The target was a DUF3135 domain-containing protein from Pseudoalteromonas.

Target sequence: MLVADYIETALNVAKKFELLRNPLLQELYLRRTHHEIMNKMCDPLIHNAIRKQCLEQLYKPLLALKRFYKVHNNTAQFLILEREARILSHEFNPF

Starting nanobody, numbered sequentially along the chain: EVQLVESGGGLVQPGGSLRLSCAASGFTFENYYMSWVRQAPGKGLEWIGRIYLIGIAKYNPSLESLVTISRDNSKNTLYLQMNSLRAEDTATYYCARDDPLTYSSSGIGGLDVWGQGTTVTVSS

All structures and outcomes described here were computed from predictions of the binding interface, and none was measured.

## Candidate 1: Y103F

Y103F, in CDR3 of the binder, was predicted to be unfavorable for binding. The tyrosine had rested against target I87 and hydrogen-bonded to target E91. Phenylalanine, which lacks the hydroxyl, kept neither contact and lay against target R83 instead. The hydroxyl probably helped to position the ring, although contacts also shifted in CDR1 and CDR2. The starting sequence remained the working design.

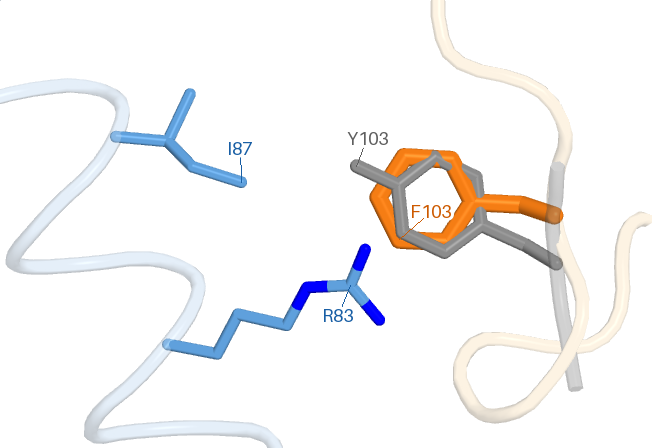
Y103F near target R83 and I87, with the old binder laid onto the new pose, the old side chain in gray, the new one in orange and target residues in blue. These views use one predicted model apiece and draw its polar contacts as dashes; the discussion ignores those that don't recur across predictions.

## Candidate 2: L101E

Our model estimated that L101E, also in CDR3, boosted binding. The leucine had met target R83 through packing and a backbone hydrogen bond, whereas glutamate formed a salt bridge with it. Binder Y33 also gained a hydrogen bond to target E84. Pairing opposite charges plausibly outweighed the losses, which included the contact of binder N31 with target I80. The edit entered the working design.

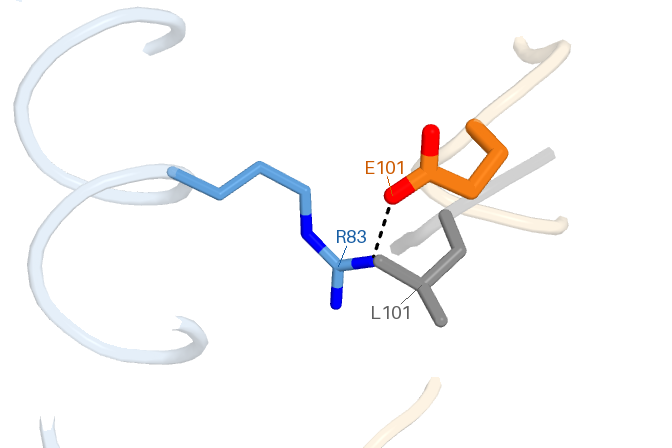
L101E beside target R83.

## Candidate 3: D98E

Put simply, D98E in CDR3 was predicted to make the binder stick more tightly. Neither aspartate nor the longer glutamate made a lasting contact with the target, so the contacts did not explain the gain. The edit was carried forward alongside L101E.

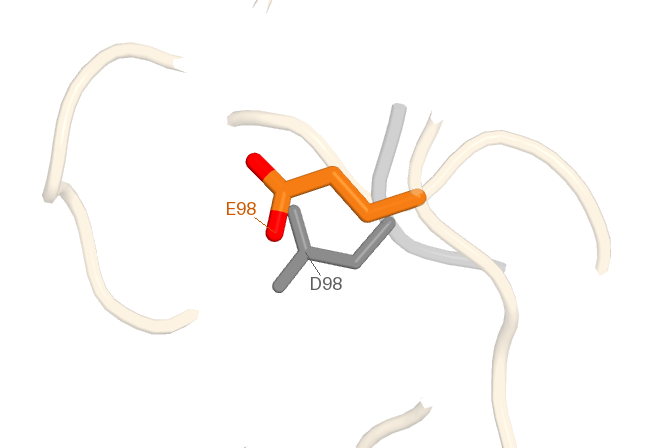
D98E, with no target residue close enough to be drawn.

## Candidate 4: P100V and E101L

Once P100V and E101L were made in CDR3, the binder was expected to grip the target far more tightly than the working design did. Proline had touched only target R83, while valine also reached I80 and E84. The restored leucine gave up the salt bridge and settled against target L79, I80 and R83. Elsewhere, binder N31 and Y52 gained hydrogen bonds to target Q77 and E91, respectively.

Broader nonpolar coverage of this helix seemed to be worth more than the charge pair, but the effects of the two edits could not be separated. Both were kept, leaving E98, V100 and L101 in the working design.

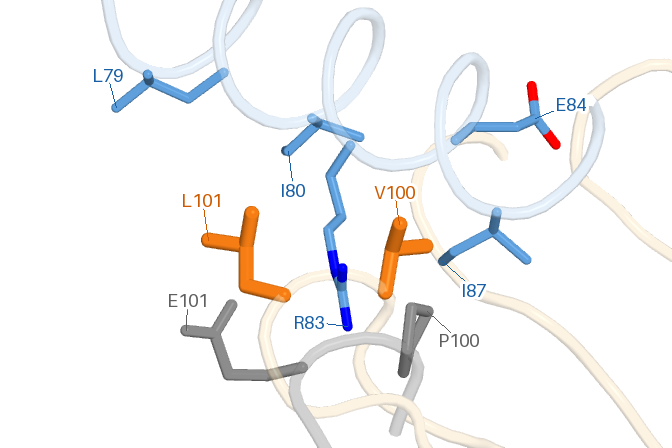
P100V and E101L with target L79, I80, R83, E84 and I87.

## Candidate 5: S105D

With S105D in CDR3, the complex was predicted to form about as readily as before. Serine had only grazed target E91, and aspartate placed a negative charge near that acidic side chain. Any repulsion apparently cost little, perhaps because water screens charges at the edge of an interface. The edit was not retained.

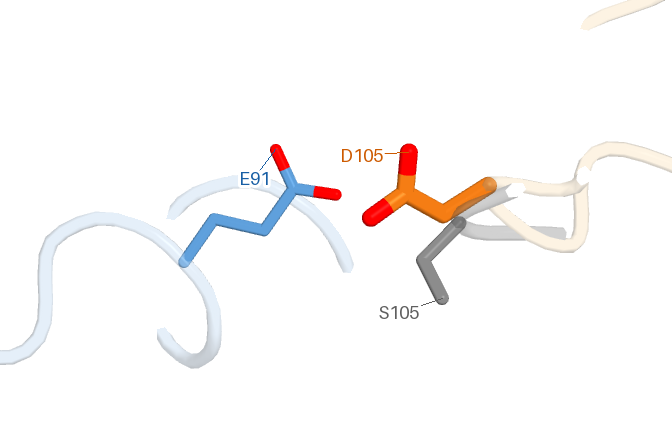
S105D near target E91.

## Candidate 6: Y103N

When Y103N was present, the binder's predicted hold on the target loosened greatly. Asparagine preserved the backbone hydrogen bond to target R83 and the contact with target I87, but lost both the packing and the hydrogen bond that tyrosine had made with target E91. The smaller amide was probably too short to span this stretch of helix. The working design kept Y103.

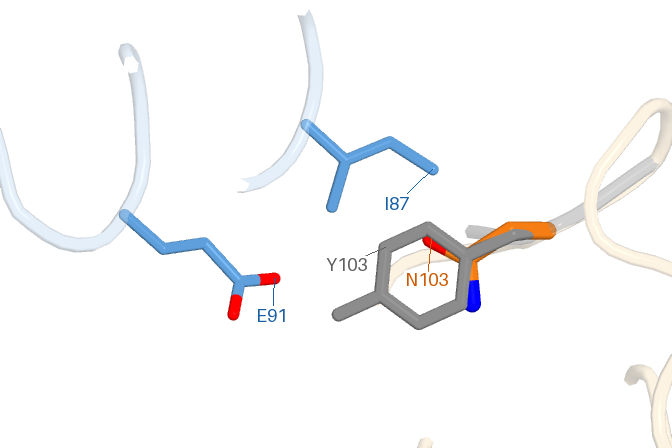
Y103N with target I87 and E91.

## Candidate 7: Y33R and I56L

Y33R in CDR1 and I56L in CDR2 were together predicted to be strongly unfavorable for binding. Arginine formed a salt bridge with target E84 but gave up the tyrosine's contact with target I87. Leucine, like isoleucine, lay against target C42 and F92. Binder V100 also lost its packing with target I80 and R83, and binder Y52 its hydrogen bond to target E91. The new charge pair apparently could not offset these losses, though neither edit could be blamed alone. Both were dropped.

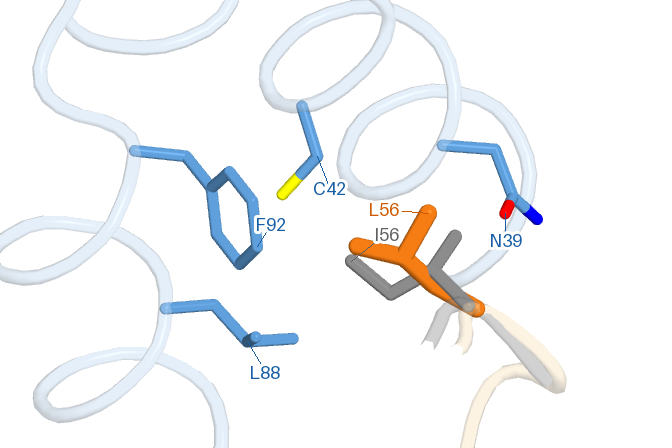
I56L among target N39, C42, L88 and F92.

## Candidate 8: E98L

Our model estimated that E98L left binding essentially unchanged. Leucine, like glutamate, had no stable partner on the target, although binder Y33 gained a hydrogen bond to target E84. This suggested that the earlier benefit at this CDR3 position did not require a negative charge. E98 stayed in the working design.

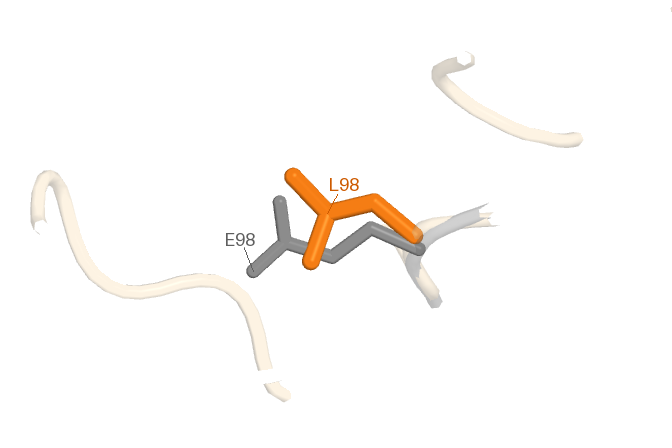
E98L, with no target residue near enough to appear.

## Candidate 9: V100W

In short, V100W was predicted to make the binder stick far less tightly. Valine had fitted against target I80, R83 and E84, whereas the model could not place the tryptophan variant reliably. The large indole may have been too bulky for the space between CDR3 and the helix, but no dependable contacts were available to confirm this. Valine was retained.

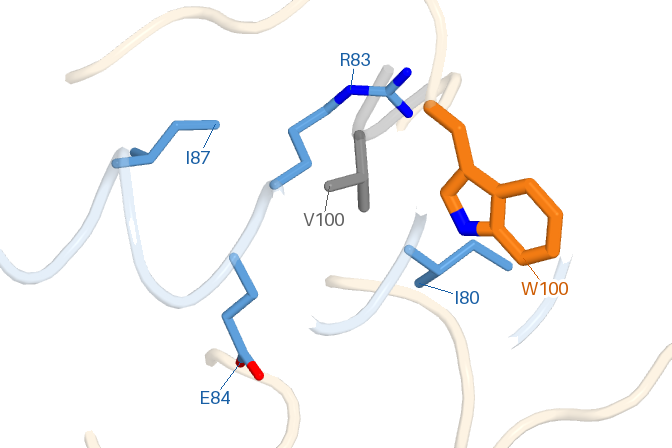
V100W with target I80, R83, E84 and I87.

## Candidate 10: V100I

Once V100I was made, the binder was expected to grip more loosely than the working design did. Isoleucine still met target R83 and E84 and added a backbone hydrogen bond to R83, but it touched target I87 in place of I80. Binder L101 lost its contact with I80 as well. Even one extra carbon thus seemed to draw the loop off this hydrophobic residue, and the edit was set aside.

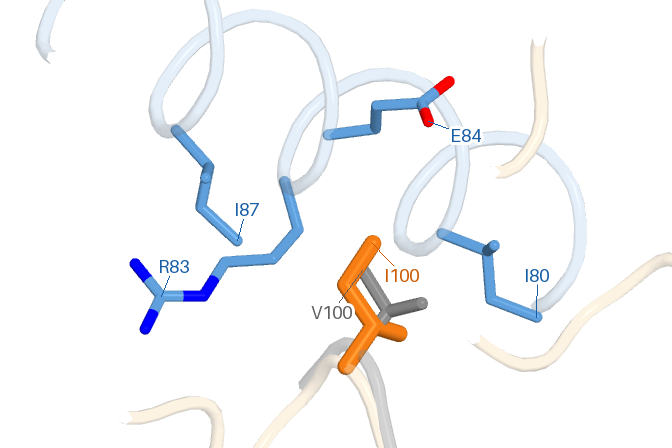
V100I alongside target I80, R83, E84 and I87.

## Candidate 11: L53R and Y103R

With L53R in CDR2 and Y103R in CDR3, the complex was predicted to form much less readily. Leucine had engaged target E84, and tyrosine had spanned target R83, I87 and E91. Neither arginine could be positioned with confidence, so the cause remained uncertain, but nearby acidic residues were evidently not enough to favor this pair of long, positive side chains. Neither edit was kept.

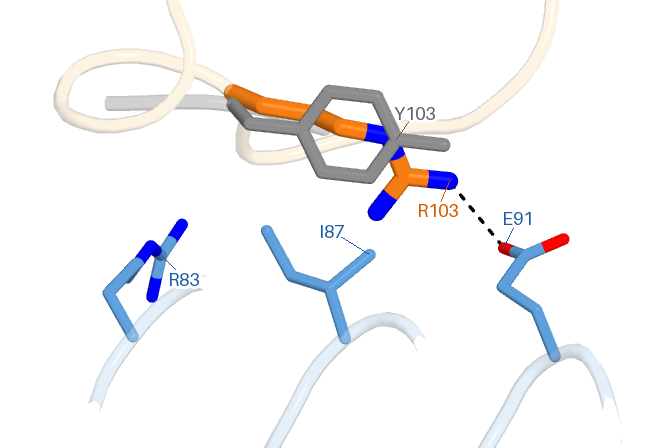
Y103R with target R83, I87 and E91.

## Candidate 12: Y103D

When Y103D was present, the modelled hold on the target loosened sharply. Aspartate formed a salt bridge with target R83 but abandoned the tyrosine's contacts with target I87 and E91. Binder Y52 also lost target F92, and binder V100 lost target E84. As with asparagine, a short polar group appeared unable to replace the reach and surface of tyrosine. The working design was unchanged.

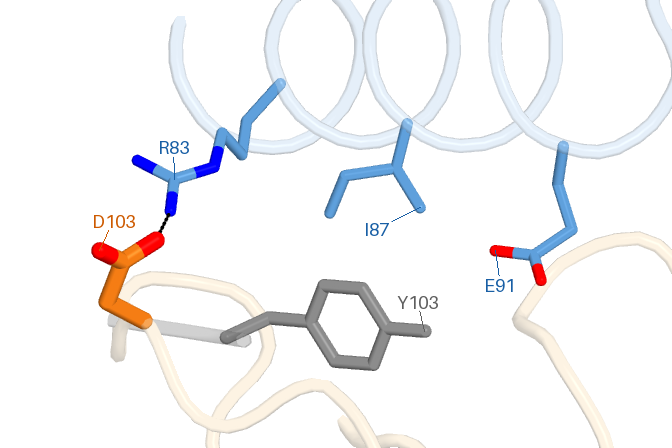
Y103D near target R83, I87 and E91.

## Candidate 13: L53I

L53I, in CDR2, was computed to be unfavorable for binding. Both isomers lay against target E84 and made a backbone hydrogen bond to it. The visible difference arose elsewhere, as binder V100 lost contact with target I80. Branching closer to the backbone may have altered how the binder sat on the helix. Leucine was kept.

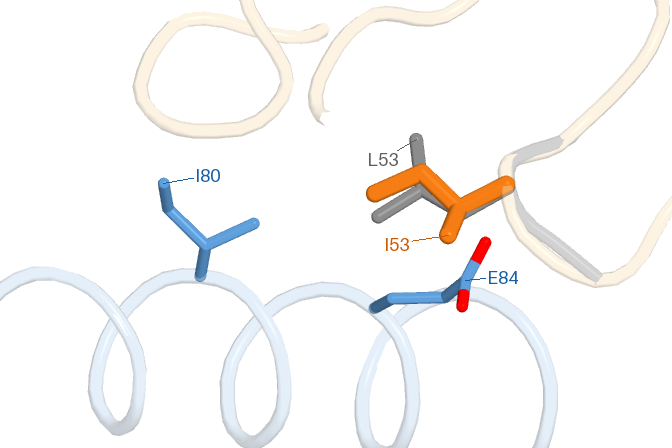
L53I beside target I80 and E84.

## Candidate 14: Y52M and L101D

Our model estimated that Y52M in CDR2 and L101D in CDR3 together greatly diminished binding. Tyrosine had covered target L88 and F92 while hydrogen-bonding to target E91, and leucine had covered target L79, I80 and R83. Neither replacement had a reliable placement. Disturbing two hydrophobic patches at once was a plausible cause, with each edit's share unknown. Both were discarded.

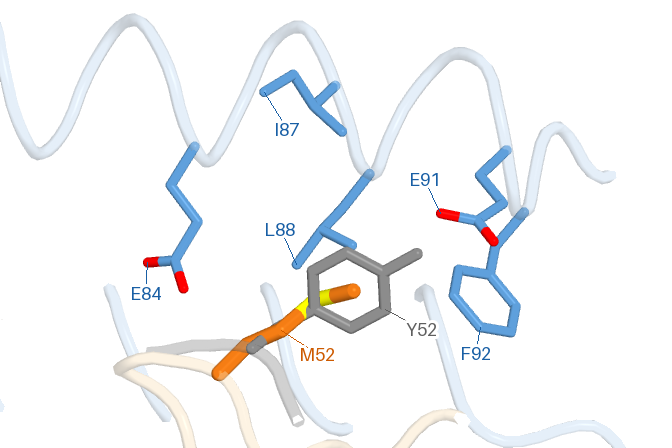
Y52M with target E84, I87, L88, E91 and F92.

## Candidate 15: N31Q

Put simply, N31Q in CDR1 was predicted to make the binder stick much less tightly. Glutamine reproduced the asparagine's hydrogen bond to target Q77 and its contact with target I80, and binder K58 even gained a contact with target F92. The contacts therefore did not account for the large penalty of the longer amide. N31 was retained.

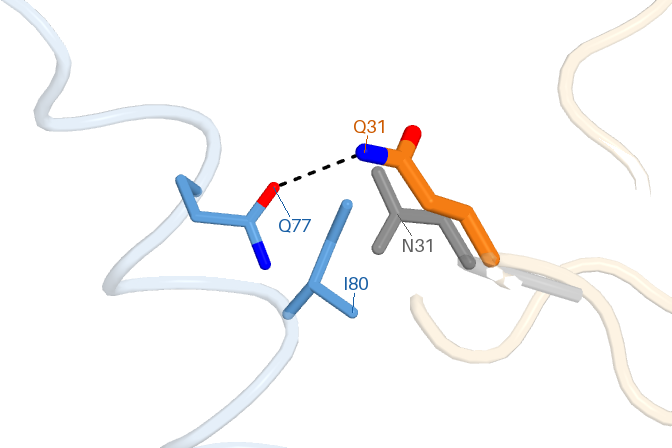
N31Q near target Q77 and I80.

## Candidate 16: Y52W

Once Y52W was made, the binder was expected to grip far more loosely than the working design did. Tryptophan kept contact with target L88 and F92 and spread onto I87 and E91, but lacked the tyrosine's hydrogen bond to E91. Binder I54, V100 and L101 lost their contacts with target N39, E84 and I80, respectively, suggesting that the larger ring unsettled both CDR2 and CDR3. The edit was not adopted.

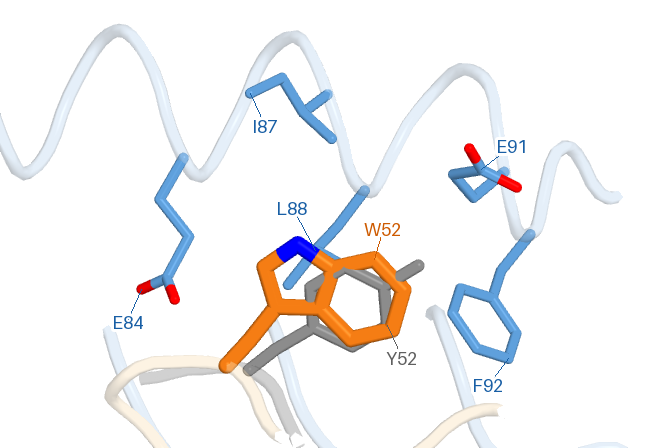
Y52W among target E84, I87, L88, E91 and F92.

## Candidate 17: I54Y and L101E

With I54Y in CDR2 and L101E in CDR3, the complex was predicted to form less readily. Isoleucine had nestled among target H35, M38, N39 and L88. Tyrosine kept only H35 and added a hydrogen bond to target R31. Glutamate gave up the leucine's packing and only brushed target R83, while binder K58 lost its salt bridge with target E91.

L101E had helped when its neighbor was proline, so its value may have depended on the surrounding loop, or I54Y may have caused the decline. Neither edit was carried forward.

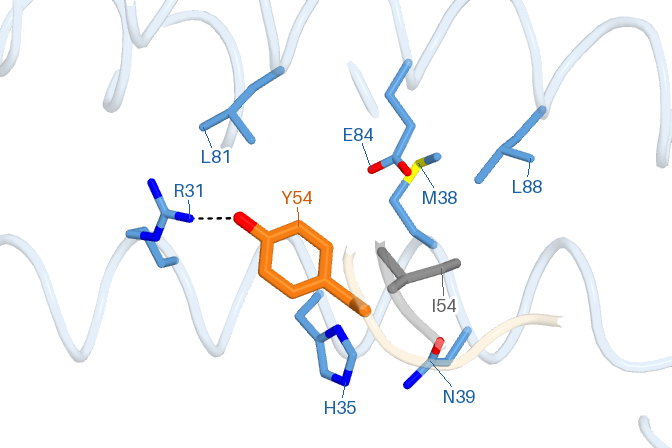
I54Y with target R31, H35, M38, N39, L81, E84 and L88.

## The final design and the target's preferences

Candidate 4 was the best design overall and was predicted to bind far better than the start. Because position 101 had returned to leucine, it differed from the start only by D98E and P100V.

Final sequence: EVQLVESGGGLVQPGGSLRLSCAASGFTFENYYMSWVRQAPGKGLEWIGRIYLIGIAKYNPSLESLVTISRDNSKNTLYLQMNSLRAEDTATYYCAREDVLTYSSSGIGGLDVWGQGTTVTVSS

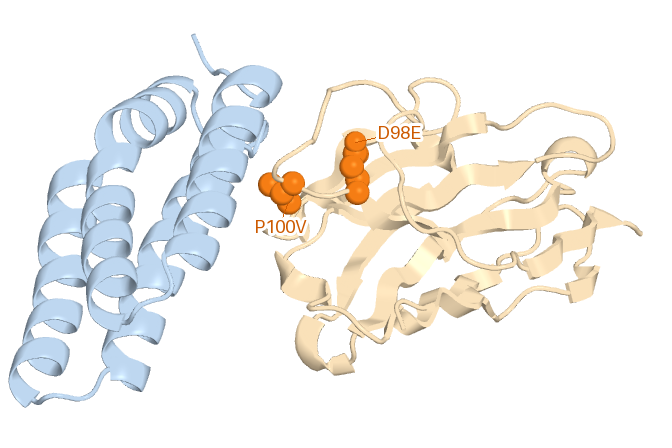
The whole final complex, with the target in pale blue, the binder in pale orange and the side chains that differ from the start as orange spheres.

On this helical site, the predictions favored closely fitted hydrophobic side chains supported by well-placed polar groups. In the binder's CDR3, they favored a compact V100 paired with L101 over target L79, I80, R83 and E84. They also favored Y103, whose ring covered target I87 and whose hydroxyl reached target E91. Positions 98 and 105 made little or no contact, and each tolerated a change of charge.

In CDR2, the favored design used Y52 to combine packing against target L88 and F92 with a hydrogen bond to target E91, which also paired with binder K58. Aliphatic residues covered the adjoining surface, with L53 at target E84, I54 among target H35, M38, N39 and L88, and I56 at target C42 and F92. In CDR1, the short amide of N31 met target Q77 and I80, and the ring of Y33 lay over target E84 and I87. The preferences at binder positions 33, 54 and 56 were less certain because these were edited only in pairs, and K58 was never varied.

The predictions disfavored extra bulk at binder positions 52 and 100, every tested replacement of Y103, and even conservative edits at 31 and 53. New salt bridges helped only in the case of E101 beside proline, and designs that gained one while losing contact with target I87 and a hydrogen bond to target E91 were predicted to bind much more weakly.